Reading the interface of a minibinder against a prolyl isomerase

The starting design is a helical minibinder of 63 residues, and modelling gives it no dependable placement on its target, a peptidyl-prolyl cis-trans isomerase. All structures and binding effects here are computed, and none has been checked by experiment.

Target sequence: MTSAILNTNMGNITIEFFDEQAPNTVANFIKLAKADFYNGVKFHRVIKGFMVQGGDPLTKDDAKINLWGTGGPGYSFADEIHKDNKNDIGTIAMANSGPNTNGSQFFINTASNNFLDGKHTVFGKVVSGMEVITKIENTPTGTSDRPLTPVVIESITFK

Starting design: ERRYNITPEELEERVRRAREEYEKAGASWTDVFVYAYRLYRREGRGITRKQFQDILRRIVEEE

Predicted starting complex, target first:
Amino acid sequence: MTSAILNTNMGNITIEFFDEQAPNTVANFIKLAKADFYNGVKFHRVIKGFMVQGGDPLTKDDAKINLWGTGGPGYSFADEIHKDNKNDIGTIAMANSGPNTNGSQFFINTASNNFLDGKHTVFGKVVSGMEVITKIENTPTGTSDRPLTPVVIESITFK
Amino acid sequence: ERRYNITPEELEERVRRAREEYEKAGASWTDVFVYAYRLYRREGRGITRKQFQDILRRIVEEE
Repeated sequence: MTSAILNTNMGNITIEFFDEQAPNTVANFIKLAKADFYNGVKFHRVIKGFMVQGGDPLTKDDAKINLWGTGGPGYSFADEIHKDNKNDIGTIAMANSGPNTNGSQFFINTASNNFLDGKHTVFGKVVSGMEVITKIENTPTGTSDRPLTPVVIESITFK
Repeated sequence: ERRYNITPEELEERVRRAREEYEKAGASWTDVFVYAYRLYRREGRGITRKQFQDILRRIVEEE
């Protein structure tokens, strides 16, 4: 029942974590957030009608734009696909490059994407700020689905 | 008269082919879904969102 606020330049998003269902995934996100790992990280891939993705530390550096999407925390950890693992609208889930490759990248579902349920650990849900997610989802994008105006996590705070 | 709109059946075929190629290359389902959504946006104007989501669901459920 831990929650956090993603303070973005487009508004604030409050996430309630699934601590019991995905304990290692939640612990990893909280650890990175408390270390300011996500401060300045962008939502670098926005696909209207699907999801908004962020959490890559390389996105803090505009000079590395050709590498955005390839970064992480320097380690990988296992999937936690639980019986209630549902990629419903408003849930937050781990991005990956295959089984057991979770790092720091995550996405927030802007639609019911239940075809992902066996592949992506769902570790929380938006409990406030879904209108902010909708604004992000509808931001104009260019090459590689990148927002034309950067969408930035300025900080993550805990209550 | 020239159309760039693919049918639901053509979309499904191209996504399945992409899945097979990506699997051989060791790529993830995320790569497949990004390919599928880009294809849908660019060439799938006559395909409803529900049809598109149902196609993806079928492809995943076969795995």

Each variant edits the binder and is compared with the incumbent, the best design up to that point.

1. F33Y adds a hydroxyl to an aromatic ring in helix 2, where the original phenylalanine has no contacts that can be trusted. The score is essentially unchanged, and the starting design remains the incumbent. The variant is also unplaced, so the hydroxyl alone is not enough to settle a pose.

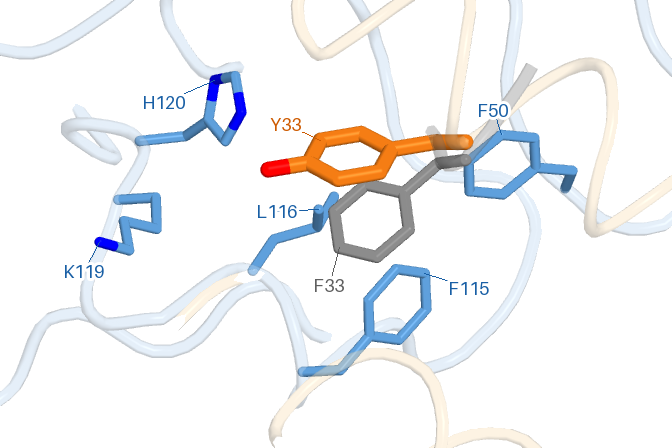
F33Y near target F50, F115, L116 and H120, with the old side chain gray, the new one orange and target residues blue. These views use one predicted model apiece and draw its polar contacts as dashes; the description keeps to bonds found in a majority of the models.

2. V34D+Y37V+Q53S puts an acid and a smaller hydrophobe into helix 2 and shortens a polar side chain in helix 3. None of the old residues has an established partner. The variant is inferior by the score and is dropped. Its placement is still uncertain, so contacts cannot explain the loss.

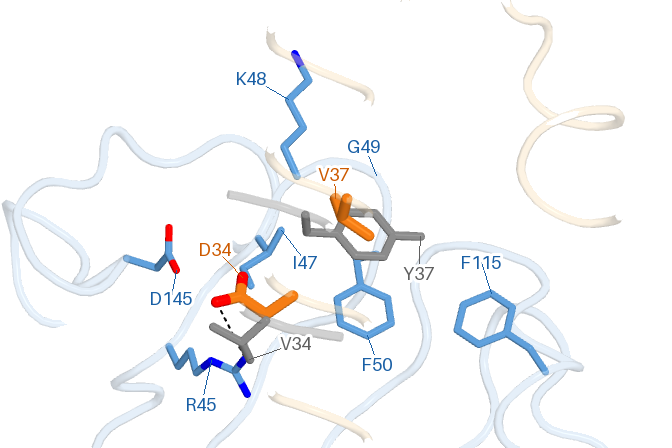
V34D+Y37V with target R45, I47, G49 and F50.

3. R41Q removes a positive charge from helix 2, again at a position without known contacts. The score stays about level and the incumbent stands. No reliable pose emerges, so little can be learned about this arginine.

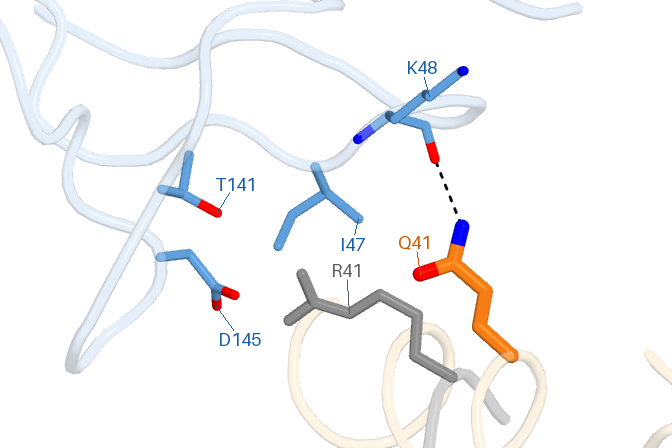
R41Q with target I47, K48, T141 and D145.

4. A27K+F33Y+Q53N combines a loop lysine, the helix 2 tyrosine and a shorter amide in helix 3, replacing residues whose contacts are undefined. The modelled interaction gets stronger, and this becomes the incumbent. A credible pose now appears. Binder Y33 lies against target F50, F115, L116 and H120, a largely hydrophobic patch. Binder N53 hydrogen-bonds to the backbone of target S112 and rests on N114 and F115, while binder K27 has no lasting contact. Since F33Y alone made no difference, the gain probably needs at least one of the other edits.

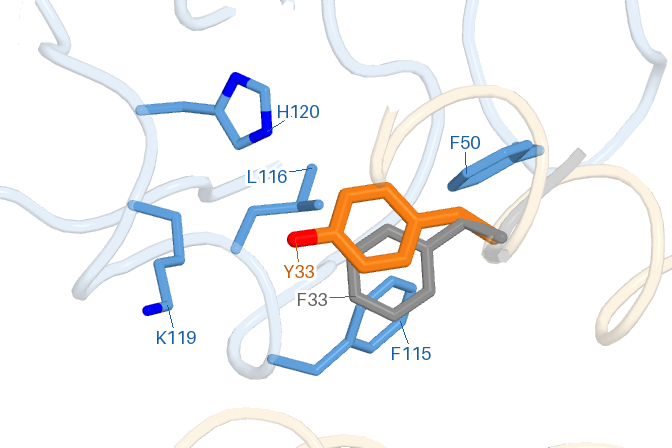
F33Y with target F50, F115, L116, K119 and H120.

5. V60I enlarges a helix 3 valine that rests against target K119. The result is inferior by the score, so valine stays. The isoleucine keeps that contact and also reaches target F115. These contacts do not account for the decline, and they show that touching more of the target need not help.

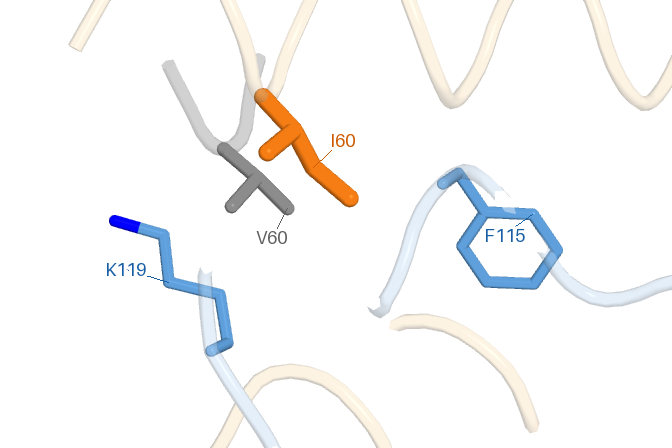
V60I with target F115 and K119.

6. R49A+V60Y changes helix 3 in two places. Binder R49 hydrogen-bonds to target N113 and to the backbone of target G49, and binder V60 leans on target K119. The modelled interaction gets weaker and the variant is set aside. Its pose is no longer reliable. Lost hydrogen bonds or crowding by the tyrosine could each be responsible.

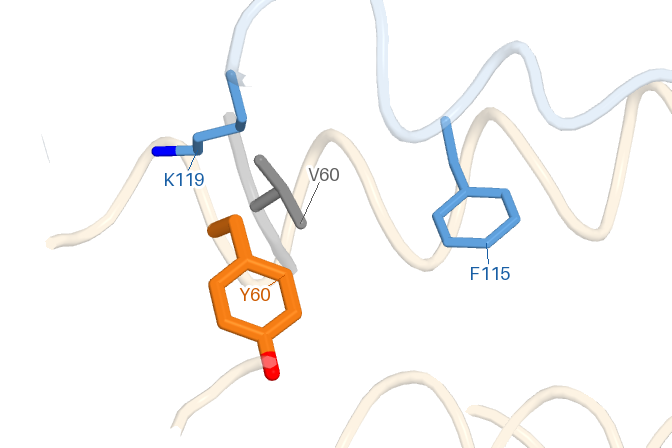
V60Y with target F115 and K119.

7. R49T changes only the arginine that links target G49 and N113. By the score the variant is inferior, and R49 is kept. The binder again loses its defined placement, this time from a single edit. Threonine can form hydrogen bonds, but it probably lacks the reach and the multiple donors that let arginine span two target loops.

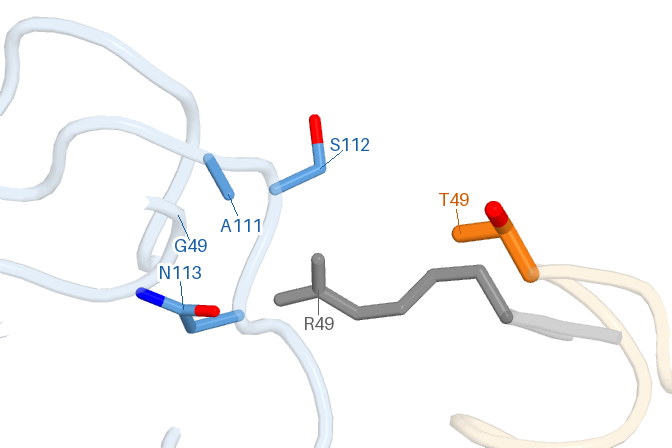
R49T with target G49, A111, S112 and N113.

8. R49I+R57H+V60I replaces the same arginine, the valine on target K119, and binder R57, which hydrogen-bonds to target N114 and lies on F115. The modelled interaction gets much weaker, leaving the incumbent in place. No trustworthy pose remains. V60I and another replacement of R49 were each unfavorable alone, so several costs may be adding up.

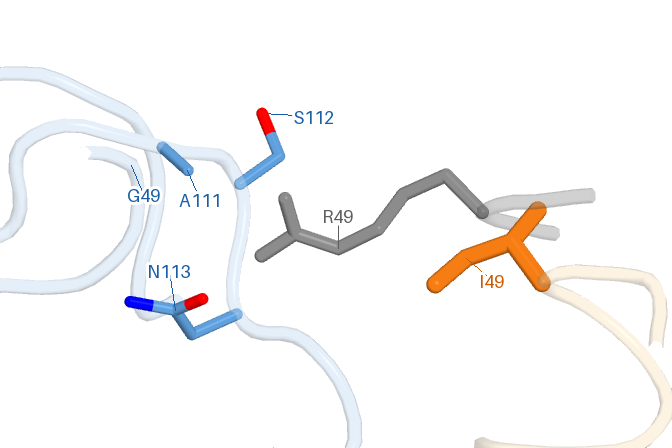
R49I with target G49, A111, S112 and N113.

9. G46N gives a side chain to a binder loop glycine that has no consistent target contact. The score hardly moves, and the edit is not retained. The asparagine finds no partner either, as might be expected away from the interface.

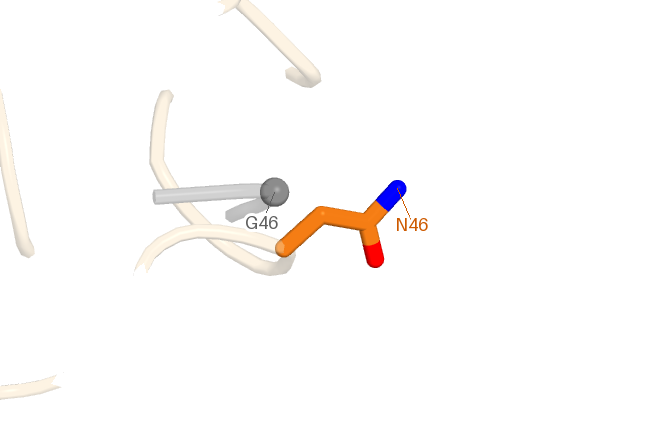
G46N, with no target residue close enough to be drawn.

10. S28L+R49H+N53E alters the loop serine touching target S97, the arginine bonded to target G49 and N113, and the asparagine bonded to the target S112 backbone. This variant is inferior by the score and is discarded. Binder L28 meets target N96, H49 has no steady partner, and E53 only grazes target S112 and F115. Binder W29 and T30 gain contacts along target A95 to S97, while binder Y33 leaves target F115 and binder Y37 leaves target K48 and G49. The binder seems to shift toward one loop at the expense of its other anchors.

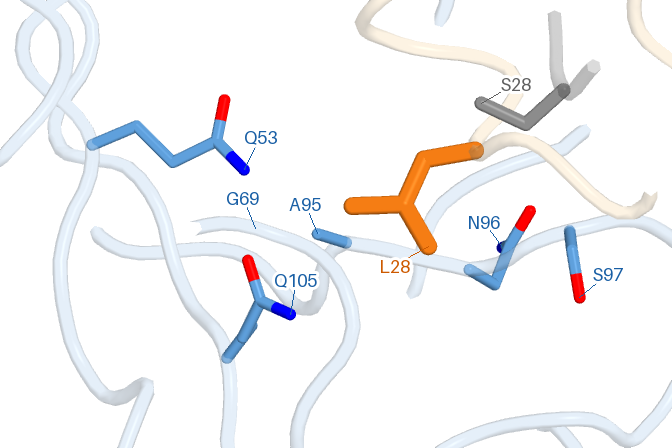
S28L with target A95, N96 and S97.

11. Y33S+V34A shrinks two neighbors in helix 2. The tyrosine covers target F50, F115, L116 and H120, and the valine touches target R45 and I47. The variant is superior by the score and becomes the incumbent. Binder S33 keeps only target F50, and A34 brushes target R45, I47 and F50. However, binder T30 now reaches target F107 and H120, and binder S28 bonds to the target N96 backbone. Contact between binder S28 and target S97 is lost, as is a bond from binder Y37 to the target K48 backbone. Less bulk plausibly lets the helix seat more deeply, though neither edit can be credited alone.

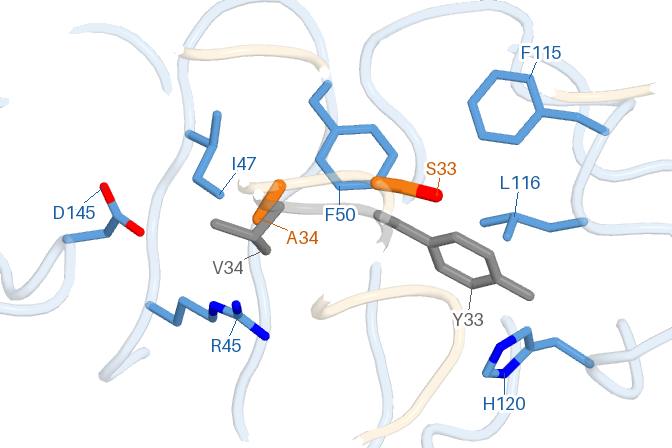
Y33S+V34A with target R45, I47, F50, F115, L116 and H120.

12. E61A removes an acid from helix 3 that has no regular contact with the target. The modelled interaction gets weaker, so the glutamate stays. The alanine just skims target F115 and K119, which offers no clear explanation. A residue can evidently influence the prediction without a direct partner.

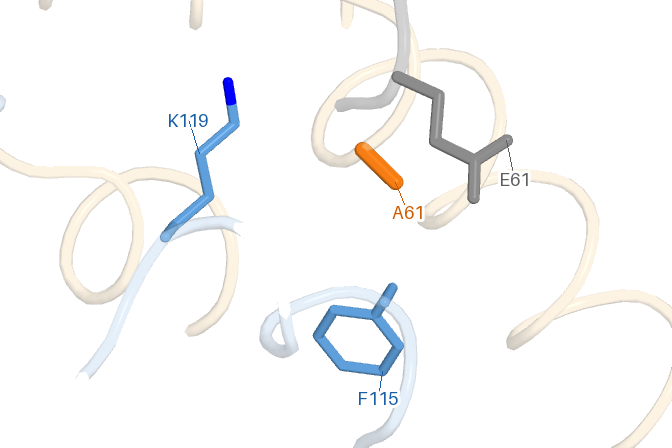
E61A with target F115 and K119.

13. W29I+A34M+R57E replaces a tryptophan resting on target K119, an alanine lightly touching target R45, I47 and F50, and an arginine lying on target N114 and F115. The variant is far inferior by the score and is dropped. It cannot be placed with confidence. A lost aromatic surface, added bulk at position 34 and a reversed charge are all possible causes.

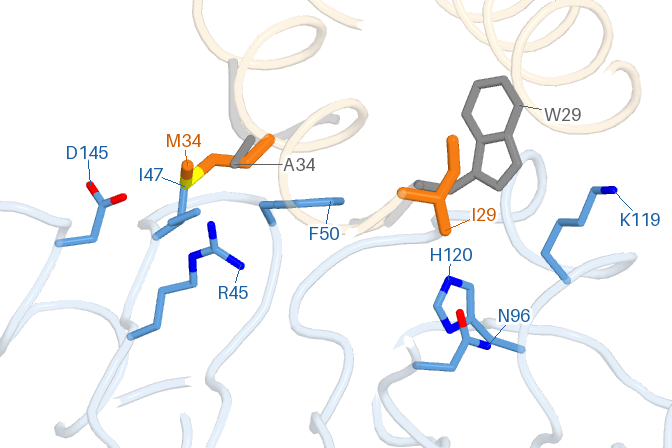
W29I+A34M with target R45, I47, F50 and K119.

14. N53D turns an amide into an acid of similar size, where the asparagine bonds to the target S112 backbone and touches F115. The modelled interaction gets weaker, and N53 is retained. The aspartate makes only faint contact with those residues, and binder R57 leaves target F115, although binder S28 regains target S97. A likely reason is that a carboxylate cannot donate a hydrogen bond to a backbone carbonyl. The similar retreat of glutamate in variant 10 fits this reading.

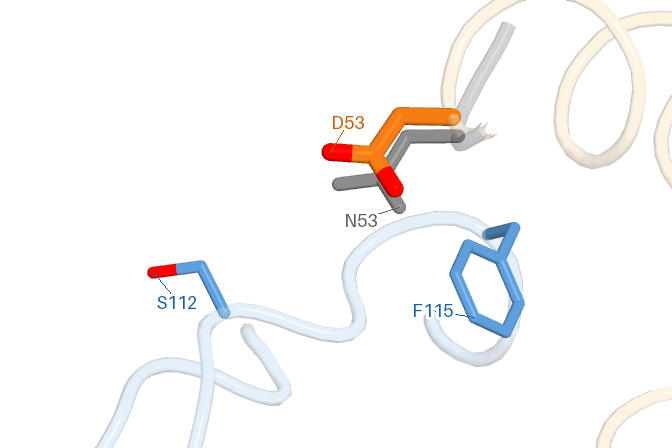
N53D with target S112 and F115.

15. T30S+S33Q takes a methyl from the threonine touching target F107 and H120 and lengthens the serine beside target F50. By the score it is far inferior, and the incumbent holds. The pose becomes uncertain. Less nonpolar packing at position 30 or a larger polar group at 33 could each disturb the fit against this aromatic surface.

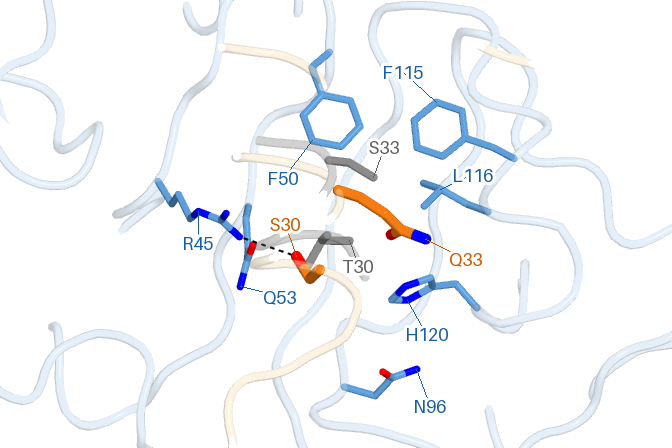
T30S+S33Q with target F50, F115, L116 and H120.

16. R38Q+L56V+R57Y changes both helices. Binder R38 forms a salt bridge with target D145 while sitting near the like charge of target R45. Binder L56 and R57 both lie on target F115, and R57 also touches N114. The modelled interaction gets much weaker and the edits are discarded. With no dependable pose to inspect, one can only suspect that losing the salt bridge and reshaping the cover over F115 outweigh any relief of repulsion.

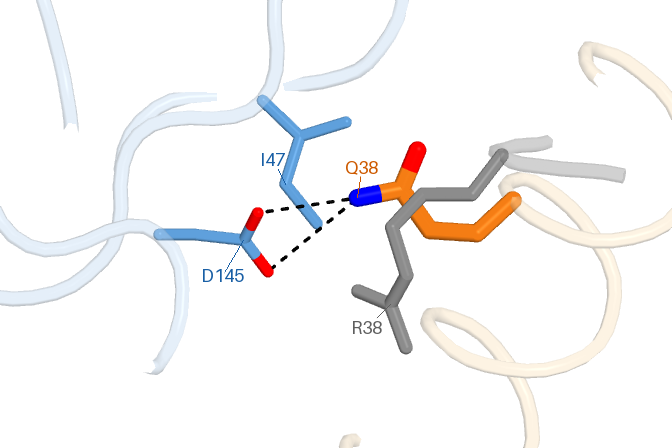
R38Q with target I47 and D145.

17. R49M+R57N replaces the arginine bonded to target G49 and N113 and the one lying on target N114 and F115. The outcome is inferior by the score, so both arginines stay. Binder M49 has no stable contact. Binder N57 bonds to target N114 and still touches F115, and binder W29 gains a bond to the F115 backbone. These gains apparently cannot offset the loss at position 49, where methionine offers length but no side-chain donors.

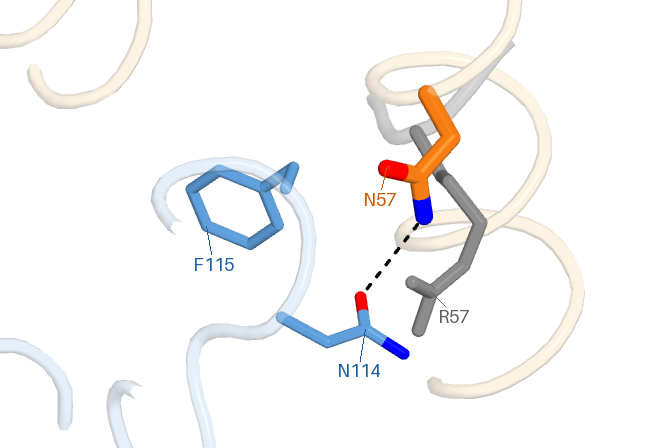
R57N with target N114 and F115.

18. T30V swaps a hydroxyl for a methyl in the helix 2 residue that touches target F107 and H120. The modelled interaction gets much stronger, and the variant takes over as incumbent. Binder V30 nestles among target F50, F107, L116 and H120, and its backbone hydrogen-bonds to H120. Binder S28 adds a bond to target N96 and packs against N96 and S97, while binder R38 no longer sits close to target R45. Valine has nearly the shape of threonine, so the gain probably comes from filling a hydrophobic pocket without burying a hydroxyl.

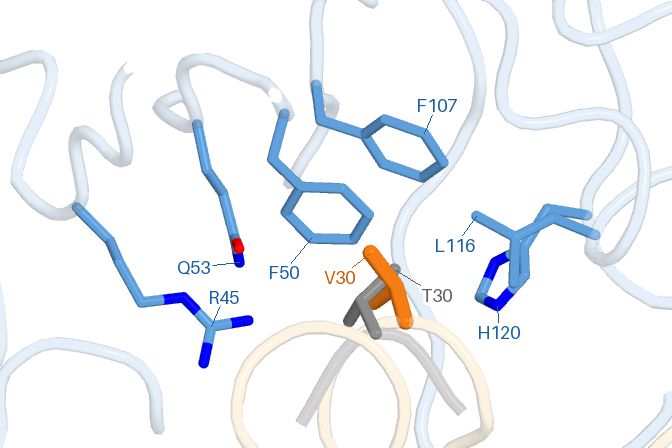
T30V with target F50, F107, L116 and H120.

Variant 18 is the best design overall. It carries A27K+T30V+F33S+V34A+Q53N relative to the start, is far superior to it by the score, and has a confidently predicted interface.

Final design: ERRYNITPEELEERVRRAREEYEKAGKSWVDVSAYAYRLYRREGRGITRKQFNDILRRIVEEE

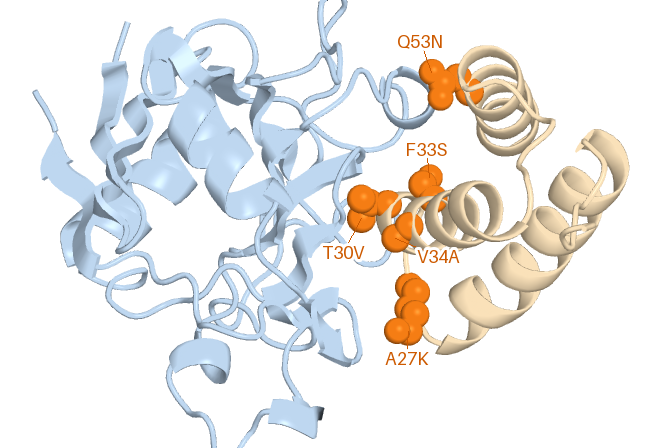
The final complex, with the target pale blue, the binder pale orange and side chains that differ from the start as orange spheres.

The predictions favor a compact hydrophobic side chain at binder position 30, with valine filling the pocket of target F50, F107, L116 and H120. Small residues at binder 33 and 34 are favored as a pair beside target F50, and binder Y37 covers target I47, G49 and F50. On helix 3, binder F52, N53, L56 and R57 surround target F115, while binder W29 and V60 rest on target K119.

Around this core, the models favor well-placed polar groups: binder S28 bonds to target N96, binder D31 pairs with target R45, and binder R38 pairs with target D145. Binder R49 bridges target G49 and N113, and every variant replacing it fares worse. The predictions also argue against an acid at binder 53, a larger residue at 60, alanine in place of E61 and a polar side chain at 30. Adding bulk back at 33 or 34 looks risky too, though that evidence comes only from combined edits.